Scientist: How does a nanobody grip a site that sets greasy strand residues beside acidic loops and exposed backbone? The target is a bacterial Wzt C-terminal domain-containing protein.

Target sequence: MDVKLAVLADYSNVSKEGKLNILGIFDAIHCRVFPATHPQMQLVMRLEALPVETGQPKKIEVTLVDSDGKQLFGISGQLELKTIKPGEPIRNNNILQLNNIVFEKPGDYAFHILIGDDLKETVPLKVIQIT

Starting nanobody: QWQLVESGGGLVQAGGSLRLSCTASGFTSDIKVMGWYRQTAGNEREWVAFIYRSGNTYYADSVKGRFTISRDNAKNTVYLQMNSLKPEDTAVYYCAADTWGSVYLGPRANYYWGQGTPVTVSS

Co-folded model of the target and the binder:
């Protein structure tokens, strides 16, 4: 199972037709005072599984890590994808709502996306102090 | 003024081991992340492993369990212990360094790069 798309956004949804809509993609936030609380954001992912992986649950873990490698928090869960059409890859839109993230200092952060304990993707986030 | 100097590459038989090292000098700020990429002819650079200054490590699926990354912060040196080498590990290995802690796995990573050290694994 691989990550085909991973971005931070203000909002996203999946339409009833199965289309992924993503609004306000960003890679930086600007804060005046630290510690700073960011009220909300979404980590938007598109995951792809091979047909042989159907019916095999996979652990997924998303961790936010600072520039020194210290983990701020993590979210874990399991995904299982079912194929509707045999022999074709399966894609899943996964949207994580991330509320009230506290940043103690400015710097370069990253979300690490692990599937089956293997790092599959990183999503950088710059936290910039402004006056 | 900055340098990344790699060493430890060479020719080894399949199932053998090599230890790569890369020493950083001339940097004006702390090196937050050090790592290794590899490249075969006609392909883009492939991420192998990286290590934060804190000691946290991450590995590509293809090398996990066989390769170990470590660093000596006092010497600004990163090491790659490569065990159970396979012919598919044959590549030029590049040391990478980042002073911001920006981690990106793709071939467009904007790191400081070494000159590369060739590794050949014969069957």
């Amino acid at each position: 199972m691989d990550v085909k798309l991973a971005v931070l956004a203000d909002y996203s949804n999946v339409s009833k037709e199965g289309k992924l809509n993503i609004l306000g993609i960003f890679d930086a936030i600007h804060c005046r005072v630290f510690p700073a609380t960011h009220p909300q954001m979404q980590l938007v992912m598109r995951l792809e599984a091979l047909p042989v992986e159907t019916g095999q649950p996979k652990k997924i873990e998303v961790t936010l890590v600072d520039s020194d490698g210290k983990q701020l928090f993590g979210i874990s869960g399991q995904l299982e994808l079912k194929t509707i059409k045999p022999g074709e890859p399966i894609r899943n839109n996964n949207i994580l709502q991330l509320n009230n993230i506290v940043f103690e200092k400015p710097g370069d952060y990253a979300f690490h996306i692990l599937i089956g304990d293997d790092l599959k993707e990183t999503v950088p986030l710059k936290v910039i102090q402004i006056t | 003024q900055w340098q990344l100097v790699e060493s430890g590459g060479g020719l080894v038989q399949a199932g053998g081991s090599l230890r790569l090292s890369c020493t950083a000098s001339g940097f004006t700020s702390d090196i937050k992340v050090m790592g290794w990429y590899r490249q075969t002819a006609g392909n883009e650079r492939e991420w192998v492993a990286f290590i934060y200054r804190s000691g946290n490590t991450y590995y590509a699926d293809s090398v996990k369990g066989r390769f170990t990354i470590s660093r000596d912060n006092a010497k600004n040196t990163v090491y790659l212990q490569m065990n159970s080498l396979k012919p598919e590990d044959t590549a030029v290995y590049y040391c990478a360094a980042d002073t911001w802690g920006s981690v990106y796995l793709g071939p467009r990573a904007n790191y400081y790069w070494g000159q590369g050290t060739p590794v050949t694994v014969s069957s």

Colleague: It has to combine hydrophobic packing with well-placed polar groups. Every structure and binding effect in this ranked series of variants is computed, not measured. Numbering runs sequentially along each chain, without an antibody scheme.

Scientist: With the start as the baseline, what does Y58F do? The binder's Y58, in CDR2, lies against target H112 and L119 and hydrogen-bonds to H112.

Colleague: Predicted affinity falls. No reliable pose emerges, so a preference for some polarity here is only an inference.

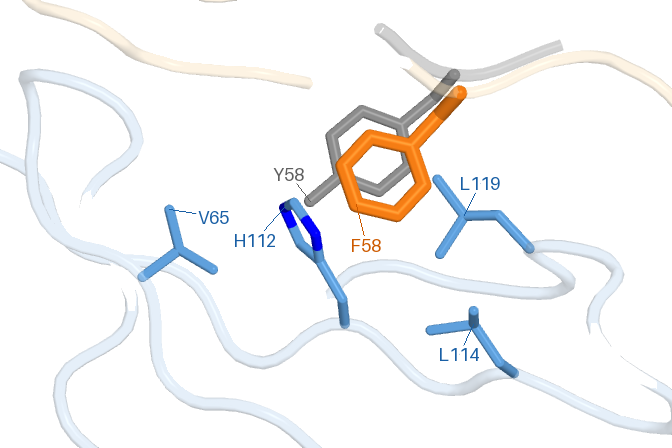
Y58F near target V65, H112, L114 and L119, with the old side chain gray, the new one orange and target residues blue. In every panel, a dashed line is a polar contact in that particular model; the text counts only contacts that most of the models share.

Scientist: And K32Y? In CDR1, K32 forms a salt bridge with target D68.

Colleague: It is predicted to impair binding. The placement is uncertain, but tyrosine cannot supply the charge that probably suits this acidic loop.

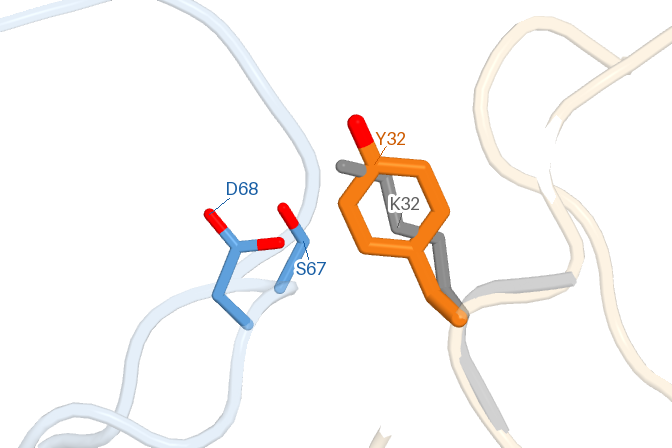
K32Y laid onto the baseline pose, beside target S67 and D68.

Scientist: What about K32Q+S54T? Besides that lysine, it changes CDR2's S54, which hydrogen-bonds to the backbone of target D68.

Colleague: The modelled interface deteriorates, with no dependable pose. Lost charge may again matter, though the mutations cannot be separated.

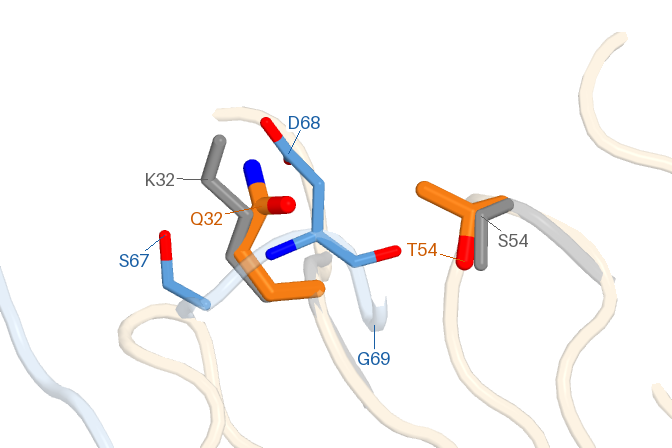
K32Q+S54T laid onto the baseline pose, with target S67, D68 and G69.

Scientist: In CDR3, W100 only grazes target S67 and D108. How does W100R fare?

Colleague: Predicted affinity rises sharply, and this becomes the baseline. R100 rests against target D108 and forms a salt bridge with it, although binder S54 loses its backbone-to-backbone bond with target D68. A flexible cation probably suits this acidic edge better than a bulky indole.

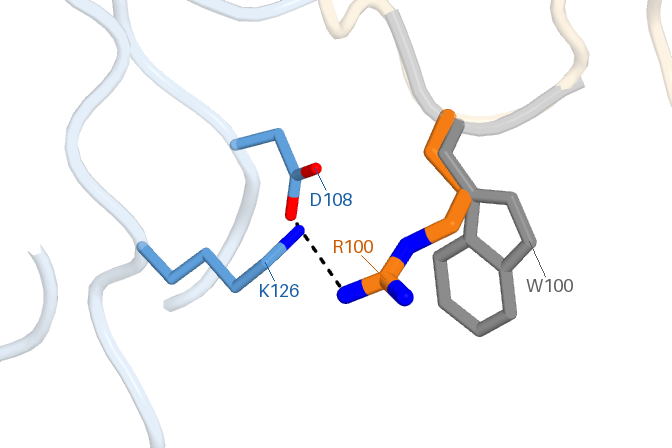
W100R with target D108 and K126.

Scientist: Back at the tyrosine touching target H112 and L119, what does Y58N do?

Colleague: Predicted affinity is about the same, so the baseline stays. N58 keeps the L119 contact but loses the hydrogen bond to H112, which is apparently dispensable. Binder F50 now meets H112 and S54 regains its backbone bond, perhaps compensating.

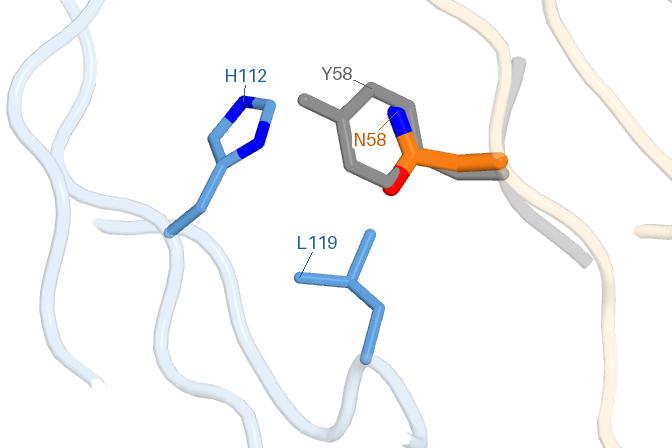
Y58N with target H112 and L119.

Scientist: And G101Y, where the CDR3 glycine scarcely reaches target S67 and D108?

Colleague: The modelled interface deteriorates badly, leaving no trustworthy pose. The loop may need glycine's small size or backbone freedom.

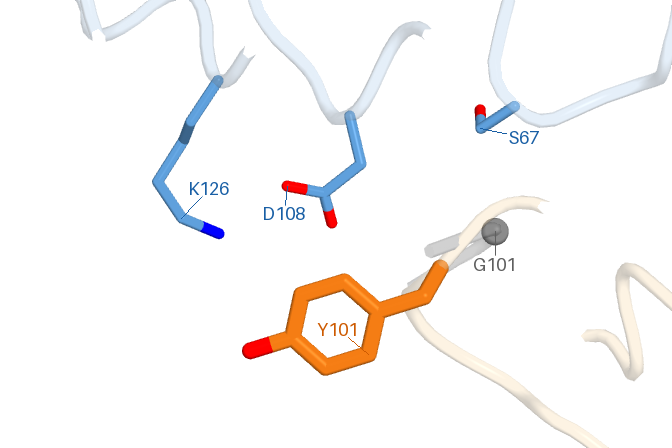
G101Y with target S67, D108 and K126.

Scientist: N56Q+G101I changes that glycine along with CDR2's N56, which hydrogen-bonds to the backbone of target G69. What follows?

Colleague: Predicted affinity is far lower, and the pose is unresolved. Replacing glycine is again a plausible cause, but N56Q may contribute.

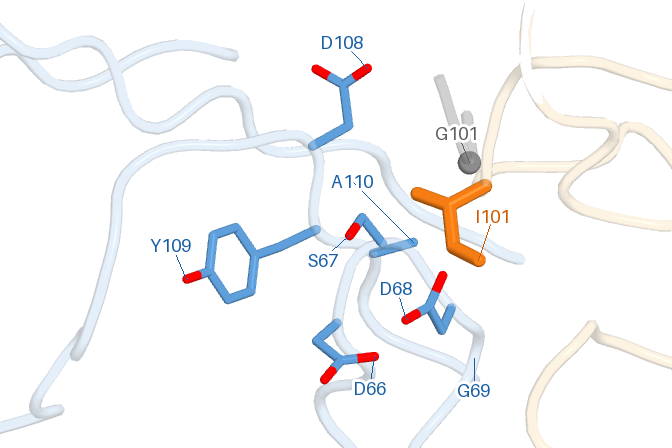
G101I with target D66 through G69 and D108 through A110.

Scientist: What about N56L+V103P? N56 has that bond to target G69, and CDR3's V103 makes a backbone hydrogen bond to target T122.

Colleague: The pair is predicted to improve binding and joins the baseline. L56 rests on G69, and P103 keeps the T122 bond. Binder Y52 gains packing against target V65, and binder S54 gains bonds to the backbone of target D68 and G69. Meanwhile binder Y58 loses its bond to target H112, and R100 its packing and salt bridge with target D108. Leucine may seat CDR2 better and proline may stiffen CDR3, but neither is isolated.

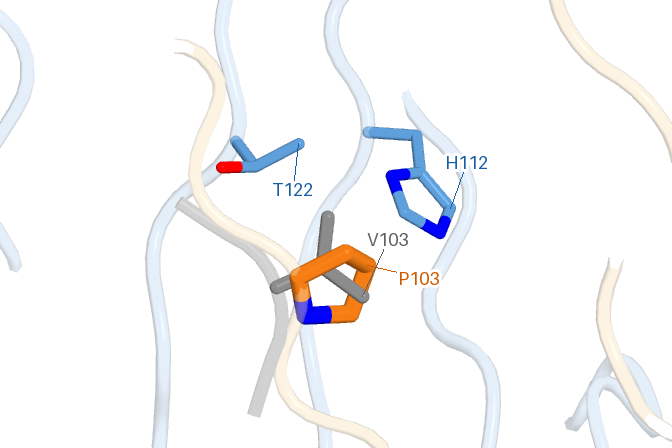
V103P with target H112 and T122.

Scientist: And T57A+Y58H? Binder T57 has no lasting target contact, while Y58 now lies against target H112, L114 and L119.

Colleague: Predicted affinity is higher, and both mutations carry forward. A57 makes no steady contact either, and H58 touches L114 and L119. These contacts do not explain the gain.

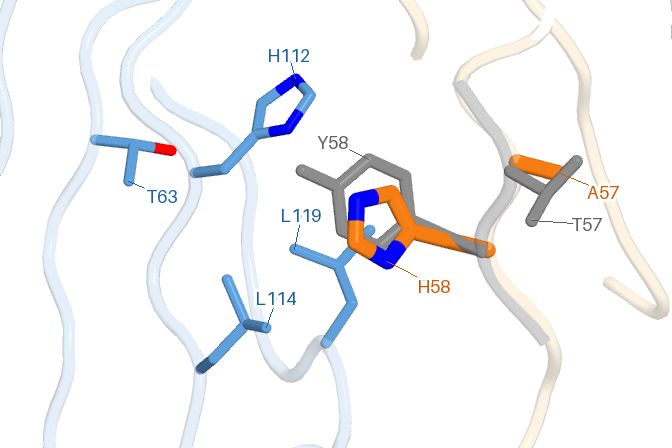
T57A+Y58H with target T63, H112, L114 and L119.

Scientist: Binder R100 now only brushes target S67 and D108. What happens with the reversal, R100W?

Colleague: Predicted affinity falls. Tryptophan skims those residues and target K126. Arginine may offer a favorable charge near the acidic surface even without a steady salt bridge.

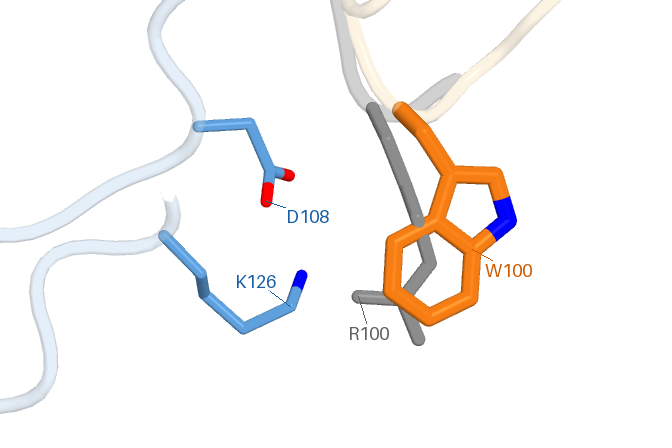
R100W with target D108 and K126.

Scientist: How about L56S+H58L? Binder L56 covers target V65 and G69, and H58 covers target L114 and L119.

Colleague: It is predicted to impair binding severely. S56 hardly reaches G69, L58 keeps only L119, and binder S54 loses its hold on G69. Thinner packing across CDR2 is the likely cause, with each mutation's share unknown.

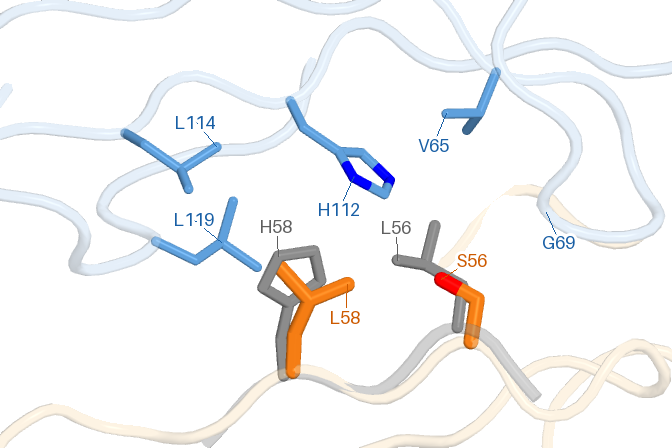
L56S+H58L with target V65, G69, H112, L114 and L119.

Scientist: Take S54L+P103Y. Binder S54 bonds to the backbone of target D68 and G69, and P103 to target T122.

Colleague: The modelled interface deteriorates. Both new residues keep their main-chain bonds, L54 leans on D68, and binder H58 gains a hydrogen bond to target H112. Serine's other bonds disappear, however, so losing its hydroxyl, proline's rigidity or both may outweigh the additions.

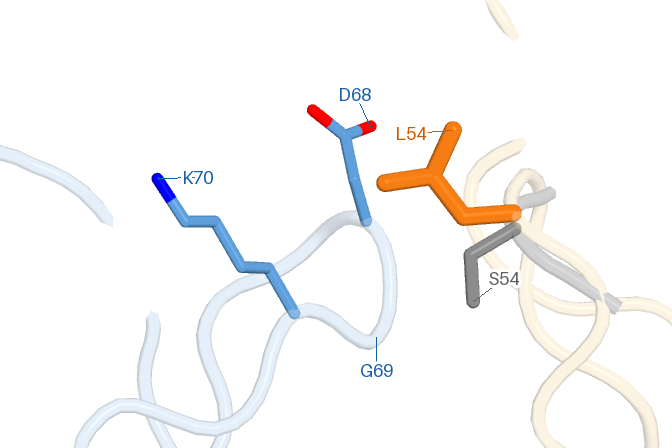
S54L with target D68, G69 and K70.

Scientist: And P103G alone, at that same backbone contact with target T122?

Colleague: Predicted affinity is lower, although the T122 bond persists and binder H58 again bonds to target H112. The contacts do not account for it, which suggests that a floppier loop carries a cost.

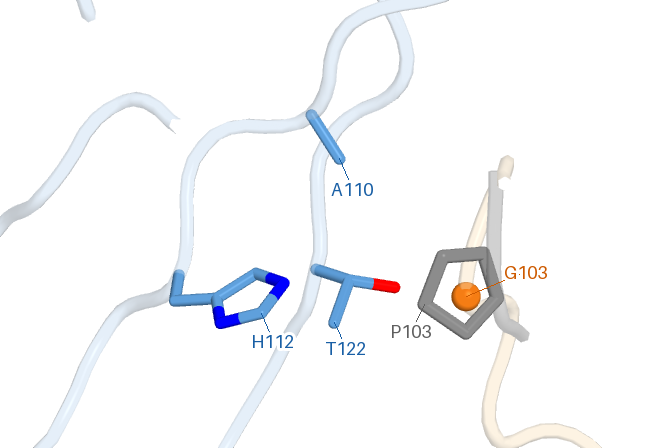
P103G with target A110, H112 and T122.

Scientist: What of Y52R+R100N? CDR2's Y52 nestles against target V65, S67, D68, G69 and H112 and hydrogen-bonds to H112, while R100 lightly touches target S67 and D108.

Colleague: Predicted affinity falls steeply, and no credible pose remains. Removing a ring that spans loop and strand could explain it, as could losing the charge at binder position 100.

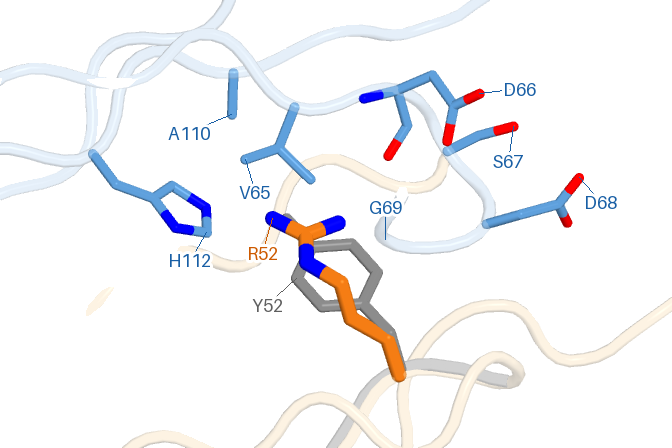
Y52R laid onto the baseline pose, with target V65 through G69, A110 and H112.

Scientist: Consider K32Y+H58F. Binder K32 touches target S67 and pairs with D68, while H58 sits on target L114 and L119.

Colleague: The modelled interface deteriorates greatly, with no settled placement. This echoes the earlier variants carrying Y32 or F58, and may reflect lost charge and polarity together.

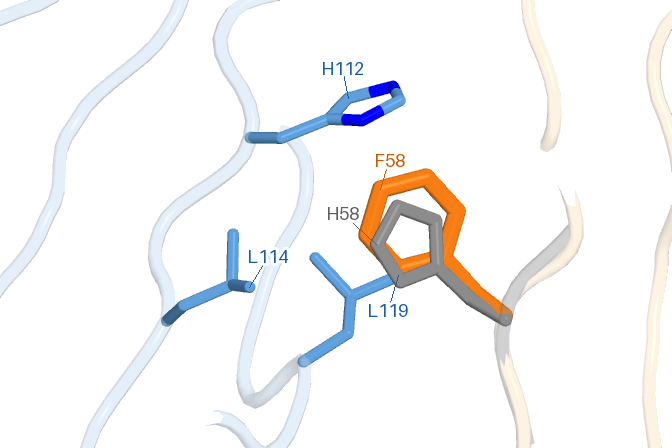
H58F laid onto the baseline pose, with target H112, L114 and L119.

Scientist: In CDR3, L105 contacts target L119, K120 and T122. Does L105I matter?

Colleague: Predicted affinity is essentially unchanged, and the baseline keeps leucine. I105 retains L119 and K120 and trades T122 for target E121, so either aliphatic shape seems to fit.

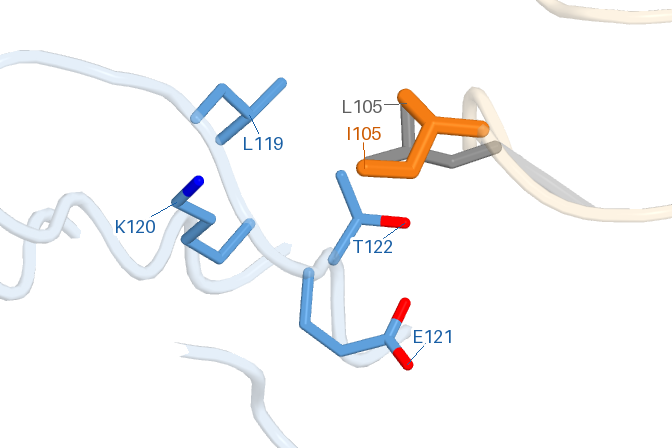
L105I with target L119, K120, E121 and T122.

Scientist: And L56T+Y104F? Binder L56 lies over target V65 and G69, whereas CDR3's Y104 just grazes target T122.

Colleague: Together they are predicted to impair binding. T56 hydrogen-bonds to the G69 backbone, and F104 remains peripheral. Binder S54 loses its G69 contacts and H58 loses target L114. The new bond probably cannot replace leucine's packing, though Y104F may also contribute.

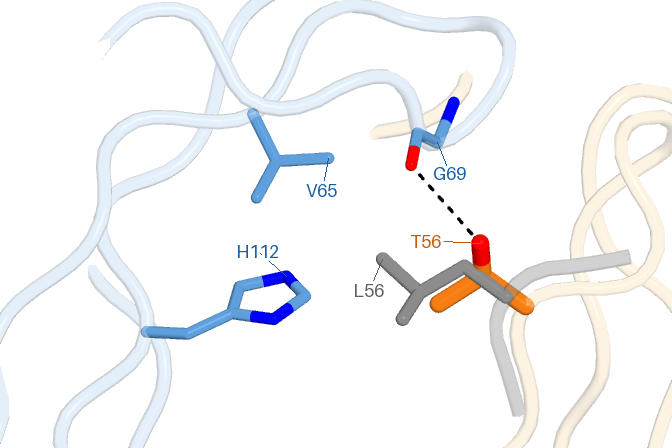
L56T with target V65, G69 and H112.

Scientist: What does Y52S do alone, replacing the ring between the target's D68 loop and H112?

Colleague: Predicted affinity is much lower, and the binder cannot be placed reliably. Serine also has a hydroxyl, so tyrosine's reach and aromatic surface are probably what count.

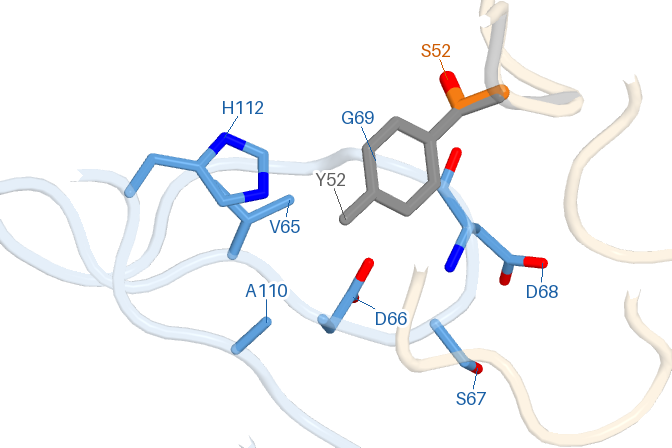
Y52S laid onto the baseline pose, with target V65 through G69, A110 and H112.

Scientist: Which design ranks highest overall?

Colleague: The one carrying N56L+T57A+Y58H+W100R+V103P. Its predicted affinity is far higher than the start's, and its interface is modelled with confidence.

Final sequence: QWQLVESGGGLVQAGGSLRLSCTASGFTSDIKVMGWYRQTAGNEREWVAFIYRSGLAHYADSVKGRFTISRDNAKNTVYLQMNSLKPEDTAVYYCAADTRGSPYLGPRANYYWGQGTPVTVSS

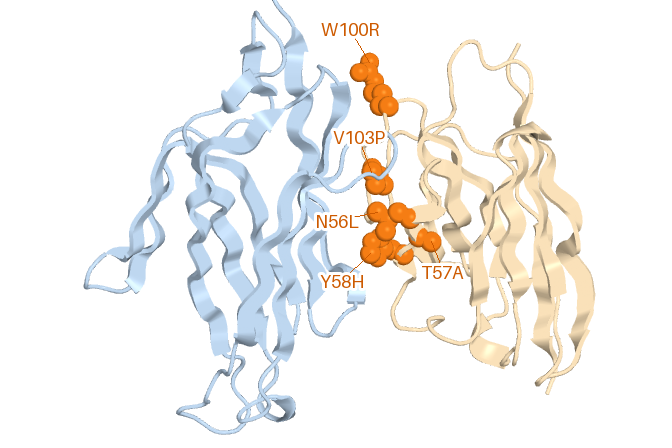
The whole final complex, with the target pale blue, the binder pale orange and side chains that differ from the start as orange spheres.

Scientist: So what does this target want from a binder?

Colleague: Around the target's D68 loop, the predictions favor a binder with positive K32, aromatic Y52, small hydrogen-bonding S54 and hydrophobic L56, though the evidence for the last two comes from paired mutations. Binder W47, F50, H58 and an aliphatic residue at 105 cover target L119, while framework D61 and K64 pair with target K120 and D118, respectively. In CDR3, the predictions favor arginine at 100, glycine at 101 and proline at 103, whose backbone bonds to target T122.

They argue against removing the binder's charge at 32 or ring at 52, and against phenylalanine at 58, tryptophan at 100, bulk at 101 and glycine at 103. An extra hydrogen bond appears to be a poor trade when it costs packing or loop rigidity.